The target is a DUF461 domain containing protein from Laribacter.

Target sequence: MKKTAFALLLSLCTALPALAADPAGDLTASSPWARATPQGAKNGAAYLSLRNTGSQDDALLAARGDVAERIELHTHINDNGVMKMRQVADIPLKAGQTTELKPGSYHIMLIGLKKPLAEGARIPLMLEFRQARPLAVEVEVGPVNSLMAPAGHAGHAMH

Starting minibinder sequence: MKTAVERVFEELEEEIREYLPKRAAEIMRMFRRQVEGLPESERTPEGVDWFYNGWAQIFLLRFFQ

Modelled complex:
Amino acid sequence: MKKTAFALLLSLCTALPALAADPAGDLTASSPWARATPQGAKNGAAYLSLRNTGSQDDALLAARGDVAERIELHTHINDNGVMKMRQVADIPLKAGQTTELKPGSYHIMLIGLKKPLAEGARIPLMLEFRQARPLAVEVEVGPVNSLMAPAGHAGHAMH
Amino acid sequence: MKTAVERVFEELEEEIREYLPKRAAEIMRMFRRQVEGLPESERTPEGVDWFYNGWAQIFLLRFFQ
């Protein structure tokens, strides 16, 4: 009984790397990361890739977690030559596409950090969508000078 | 003596010095010029700090490359 159930779980795990590993519905999150914050920083930002393998459009509506007093979805706009952040109500996740949250584009703002984001920390967030069930991610905090997701923690498992 | 906005600029320069110690003053001069492009209503301590959080995500990438 228990051995058979365990073997089935292992079979499901081994099948996941071949396609959309560990789908919560039709959405897959990959490479959730943040830059470490300097001492005294009040805010941070988190980034990730969201792949919609389904046939229906979806949207990211919110991110929740205890890391900050408030968590918002933002993008950057060009306001008469001045690049500014602007809060958005959602981030569209088109069917069959990967949507990148990255510096200078869509991102998750962590407003009023309860403590600095320390290099090497992993920050739990719960992502909430219009259609899909909520998805838990662990944001990996890289060095203060990070430009992309830290690679070393995942070894070769980035893809 | 120092305005609240000026204290924000100083705090941000110390923050940048943590990443880019040799270029922090240069980067702050560039940021101060960008702040001059903001409406006056946004040039408060809170407005400048908020603008920096968005600006730095983009601009500092150019200095890390």

All structures described here are predicted, and every outcome is computed from their interfaces rather than measured.

Trial 1 makes the mutation Glu15Gln in helix 1 of the binder, where the glutamate rests against target Pro38. If Glu15Gln is tested, it is predicted to come out ahead of the starting design. Gln15 keeps the proline contact and adds a hydrogen bond to the backbone of target Gly40, plausibly because an amide can donate a hydrogen bond where a carboxylate cannot. Elsewhere, binder Glu18 gains a hydrogen bond to the backbone of target Gln39, binder Leu61 reaches target Arg35, and binder Phe64 trades target Leu147 for Val144. This variant becomes the template, the best design so far and the one on which new mutations are made.

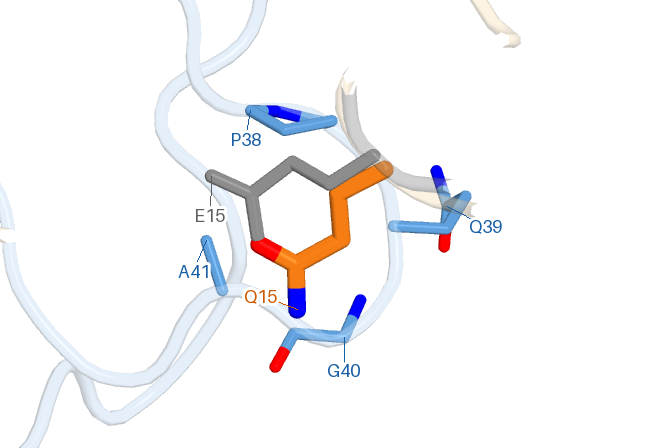
Glu15Gln beside target Pro38, Gln39, Gly40 and Ala41, with the old side chain in gray, the new one in orange and the target's residues in blue. The close-ups each come from a single predicted structure, whose polar contacts are dashed; the text follows the consensus of the predictions, so the two can differ.

Trial 2 introduces Glu14Arg at the neighboring helix 1 position, where the glutamate has no lasting contact with the target. In summary, Glu14Arg is predicted to be a neutral change. The arginine forms a hydrogen bond to the backbone of target Gln39, but the cost of fixing a long, flexible side chain in place may cancel the benefit. The template keeps Glu14.

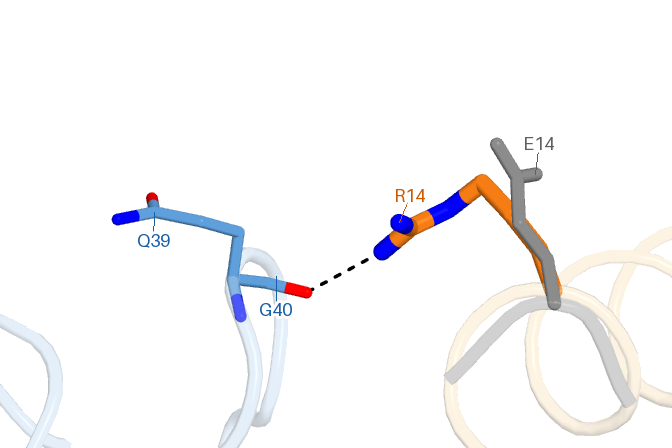
Glu14Arg with target Gln39 and Gly40.

Trial 3 places Gly37Lys in helix 2, where the glycine only grazes target Val82. Gly37Lys is expected to strengthen the complex with the target. The lysine lies against Val82, probably using the hydrocarbon part of its side chain to cover a surface that glycine cannot. Lysine also favors a helix more than glycine does, which may contribute. Lys37 joins Gln15 in the template.

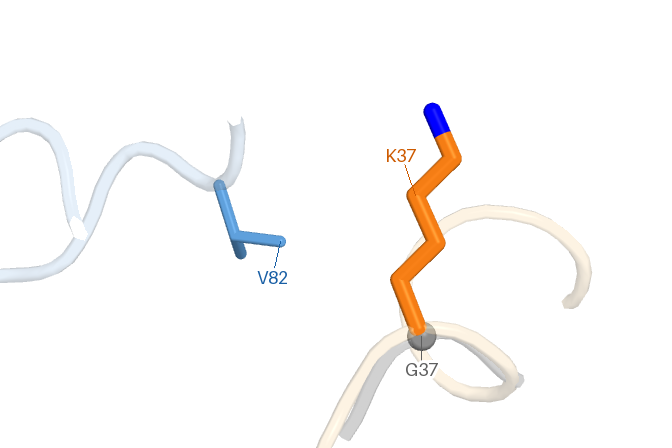
Gly37Lys next to target Val82.

Trial 4 makes Gln57Ile in helix 3. The glutamine forms hydrogen bonds with target Tyr47 and His107 and sits against target His76 and His107. Where Gln57Ile is made, the binder's predicted affinity falls steeply. No reliable bound arrangement emerges, so new contacts cannot be assigned. Isoleucine has no side-chain donor or acceptor, and its branched hydrocarbon probably fits poorly among these polar rings. The mutation is not retained.

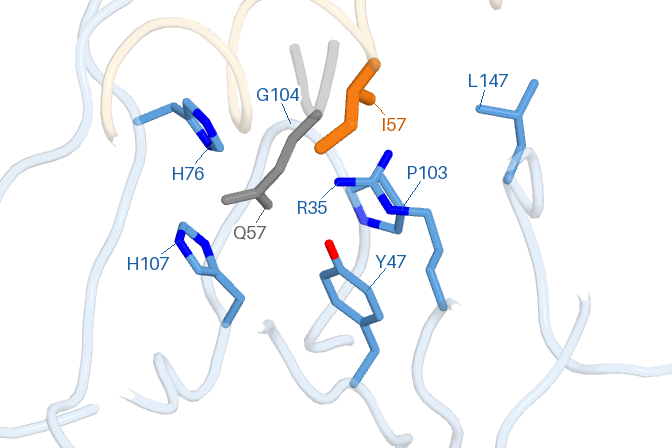
Gln57Ile among target residues including Tyr47, His76 and His107.

Trial 5 reverses a charge in helix 1 with Glu18Arg. The glutamate touches target Pro38 and hydrogen-bonds to the backbone of target Gln39. The Glu18Arg variant is one to drop, as it is predicted to bind the target less well. Arg18 retains the backbone hydrogen bond but leans on Gln39 instead of Pro38, which suggests that the proline is the more useful packing partner.

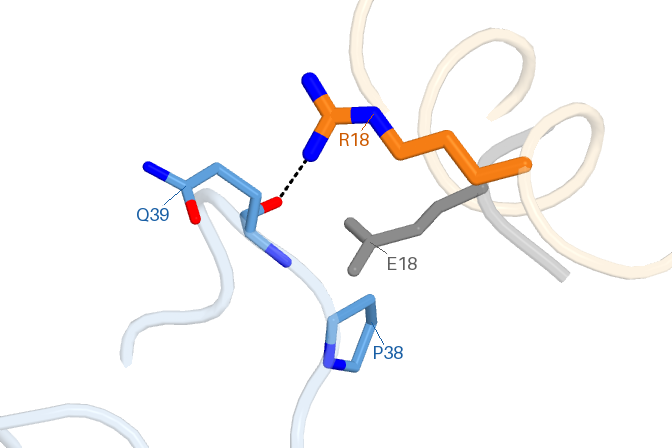
Glu18Arg with target Pro38 and Gln39.

Trial 6 makes Gln57Glu, replacing the helix 3 amide that bonds to target Tyr47 and His107 with a carboxylate of similar shape. If tested, Gln57Glu is expected to finish behind the template. Glu57 hydrogen-bonds to target Tyr47 and His76 and contacts both, along with Pro103 and His107, while binder Asn53 gains a contact with target Met109. The hydrogen bond to His107 is gone, however. That loss, or the cost of partly burying a charge, may outweigh the broader packing. Gln57 stays.

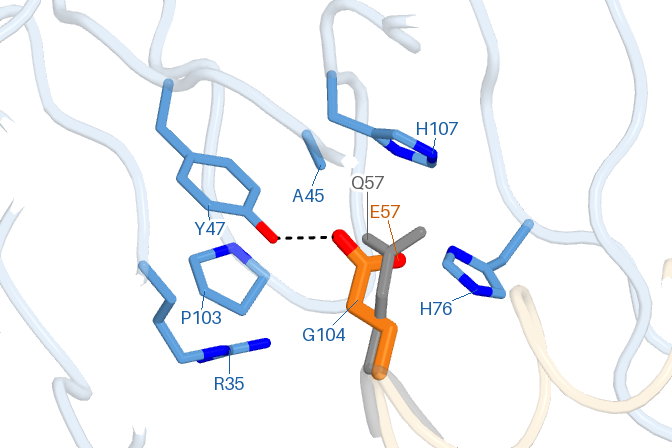
Gln57Glu with nearby target residues including Tyr47, His76, Pro103 and His107.

Trial 7 introduces Phe51Asp in helix 3, where the aromatic ring lies against target Val82 and Lys84. The prediction for Phe51Asp amounts to a major setback. The binder can no longer be placed on the target with confidence. Although aspartate might in principle pair with Lys84, this site seems to need a large nonpolar group over the valine and the lysine's hydrocarbon stem. The template is unchanged.

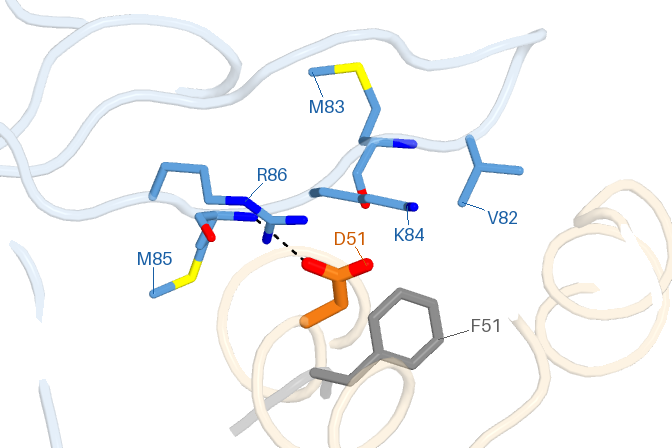
Phe51Asp alongside the target segment from Val82 to Arg86.

Trial 8 makes Phe51Ser, putting a small, uncharged side chain in place of the same ring over target Val82 and Lys84. Phe51Ser is expected to weaken the complex greatly. Again there is no dependable model of the bound state. Since serine shares the fate of aspartate, the missing ring is a likelier explanation than charge alone, and the template keeps Phe51.

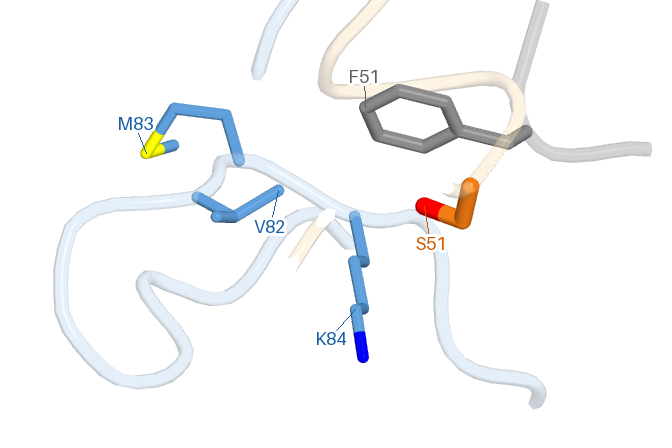
Phe51Ser laid onto the earlier design's pose, with target Val82, Met83 and Lys84.

Trial 9 places Gly54Tyr in helix 3, where the glycine backbone forms a hydrogen bond with target His76. With Gly54Tyr in place, computed affinity drops sharply. The variant finds no well-defined position on the target. Glycine probably lets the helix come close enough for its backbone to reach the histidine, leaving no room for a tyrosine ring. Gly54 is retained.

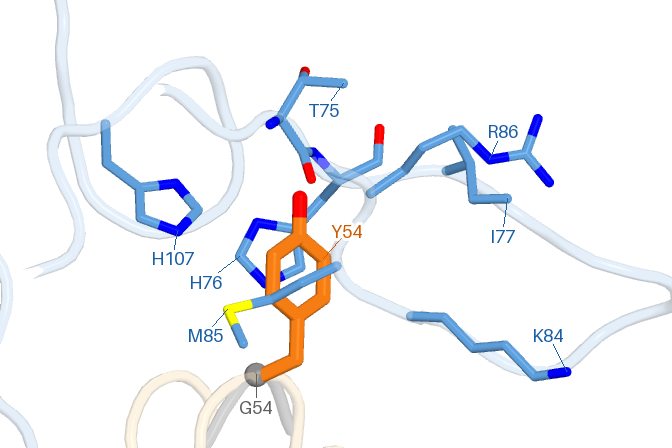
Gly54Tyr laid onto the earlier design's pose, with target residues including His76, Met85 and His107.

Trial 10 makes Ile58Asn one turn farther along helix 3, where the isoleucine nestles against target His76, Met83 and Gly104. The Ile58Asn variant is discarded, with far worse predicted binding. Its placement is too uncertain for contacts to be read. Asparagine is polar and somewhat smaller, so it likely gives up the hydrophobic packing against the methionine and the histidine ring.

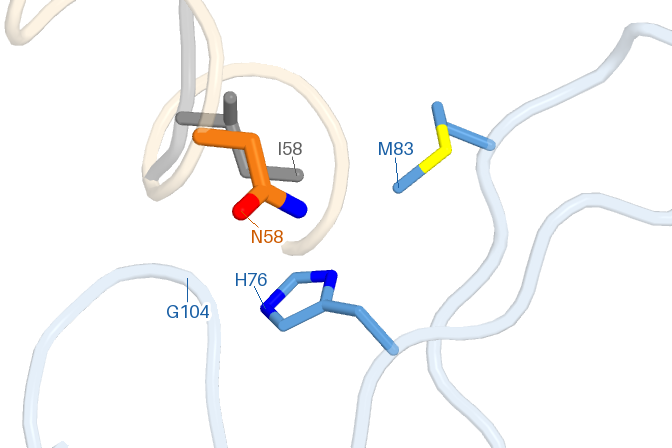
Ile58Asn with target His76, Met83 and Gly104.

Trial 11 introduces Phe64Leu in the binder's C-terminal loop. In the current template the phenylalanine touches target Val144, Asn145 and Leu147. If Phe64Leu is tested, it is predicted to come out about level with the template. Leu64 loses Val144 but stays against Asn145 and Leu147, so a smaller hydrophobic side chain appears sufficient here. With no clear gain, the template keeps Phe64.

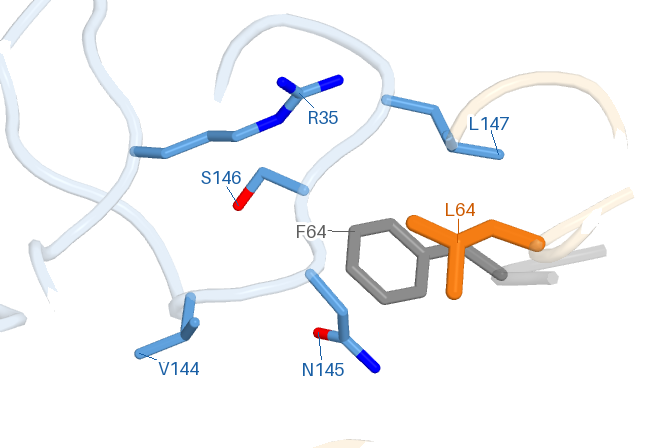
Phe64Leu near target Arg35 and the segment from Val144 to Leu147.

Trial 12 makes Glu18Asn, shortening the helix 1 side chain that meets target Pro38 and the backbone of target Gln39. In brief, Glu18Asn is a predicted setback. Asn18 only brushes Gln39, and binder Gln15 also loses its contact with Pro38. Both arginine and asparagine at position 18 give up the proline contact, which suggests that glutamate has a suitable reach to pack there while bonding to the backbone. Glu18 remains.

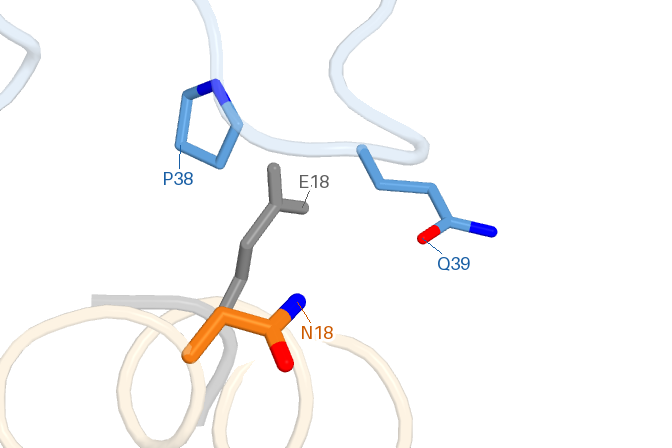
Glu18Asn with target Pro38 and Gln39.

Trial 13 places Leu61Pro near the end of helix 3, where the template's leucine contacts target Leu147. Leu61Pro is expected to strengthen the complex. Pro61 keeps Leu147 and also lies against target Arg35 and Asn145. Proline usually disrupts a helix, but so near the end the penalty may be small, and its compact ring may let this part of the binder settle closer to the target. Pro61 is carried forward with Gln15 and Lys37.

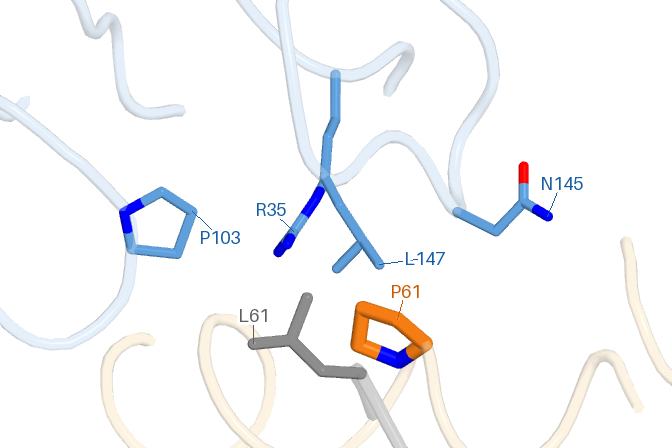
Leu61Pro with target Arg35, Pro103, Asn145 and Leu147.

Trial 14 makes Gln57Ser. In the updated template the glutamine still bonds to target Tyr47 and His107 and rests on His76 and His107, and its backbone also hydrogen-bonds to target Arg35. Where Gln57Ser is made, modelled affinity slips. Only the backbone bond survives, presumably because serine is too short to reach the rings. Together with the isoleucine and glutamate variants, this suggests that the site prefers a long, polar, uncharged side chain. The template keeps Gln57.

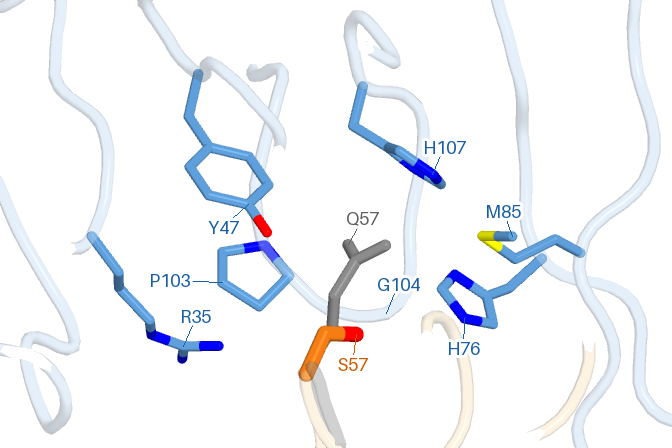
Gln57Ser among target residues including Arg35, Tyr47, His76 and His107.

Trial 15 introduces Phe64Asp in the C-terminal loop, where the ring now lies against target Val144 and Asn145. The Phe64Asp variant is set aside, since it is predicted to bind much worse. Asp64 makes no persistent contact with the target, and binder Pro61 loses target Asn145. A short, charged side chain probably prefers solvent to this patch. Given that leucine is tolerated in the earlier template, hydrophobic character seems to matter more here than aromaticity.

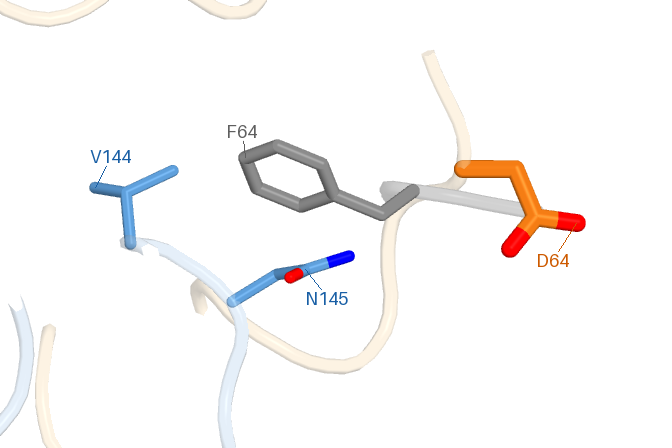
Phe64Asp with target Val144 and Asn145.

Trial 16 makes Asn53Ile in helix 3, where the asparagine touches target Asn43. If tested, Asn53Ile is expected to fall far behind the template. Ile53 keeps Asn43 and reaches target Met85 and Met109, but binder Trp50 loses Met109 and binder Gln15 loses its hydrogen bond to target Gly40. The isoleucine may crowd the tryptophan and shift the binder, although the contacts do not fully explain so large a decline. Asn53 is kept.

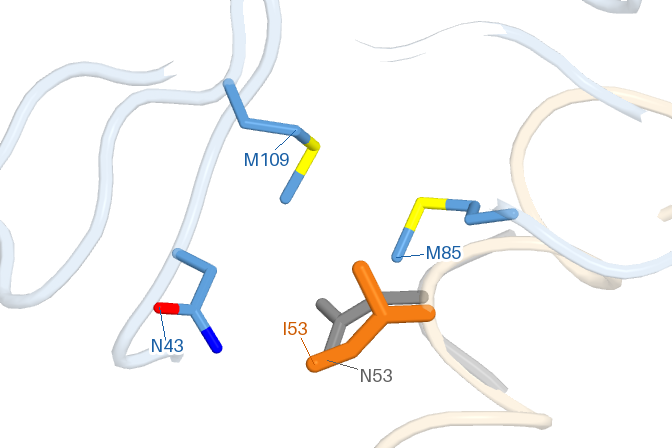
Asn53Ile with target Asn43, Met85 and Met109.

The best design in the series carries Glu15Gln, Gly37Lys and Leu61Pro. It is predicted to bind far better than the starting design, and its interface is modelled with confidence.

Final sequence: MKTAVERVFEELEEQIREYLPKRAAEIMRMFRRQVEKLPESERTPEGVDWFYNGWAQIFLPRFFQ

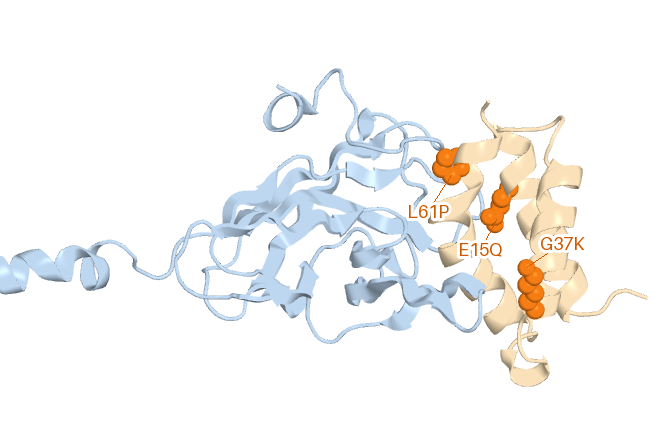
The whole final complex, with the target in pale blue, the binder in pale orange and the side chains of binder Gln15, Lys37 and Pro61 as orange spheres.

The predictions favor a binder that lays helix 3 closely across the target's strands. Along that helix they favor a large nonpolar side chain at position 51 over target Val82 and Lys84, glycine at 54 beside target His76, and a hydrophobic residue such as isoleucine at 58 against target Met83. Position 57 does best with glutamine, whose neutral amide bonds to both target Tyr47 and His107. Binder Trp50 covers target His74, Met85, Met109 and Ile111, though no trial tests it directly, and nearby position 53 fares much better as asparagine than as isoleucine.

Around this core, the predictions favor binder Gln15 and Glu18, which both pack against target Pro38 while hydrogen-bonding to the backbone of the same loop, and binder Lys37, which reaches target Val82. Near the binder's C terminus, proline at 61 and phenylalanine or leucine at 64 suit the target loop from Val144 to Leu147. The changes to avoid are small polar or charged residues at 51, 58 and 64, bulk at 54, a hydrophobic, acidic or shortened side chain at 57, and replacements at 18 that leave target Pro38. Added contacts do not by themselves improve predicted binding, particularly when they displace existing ones.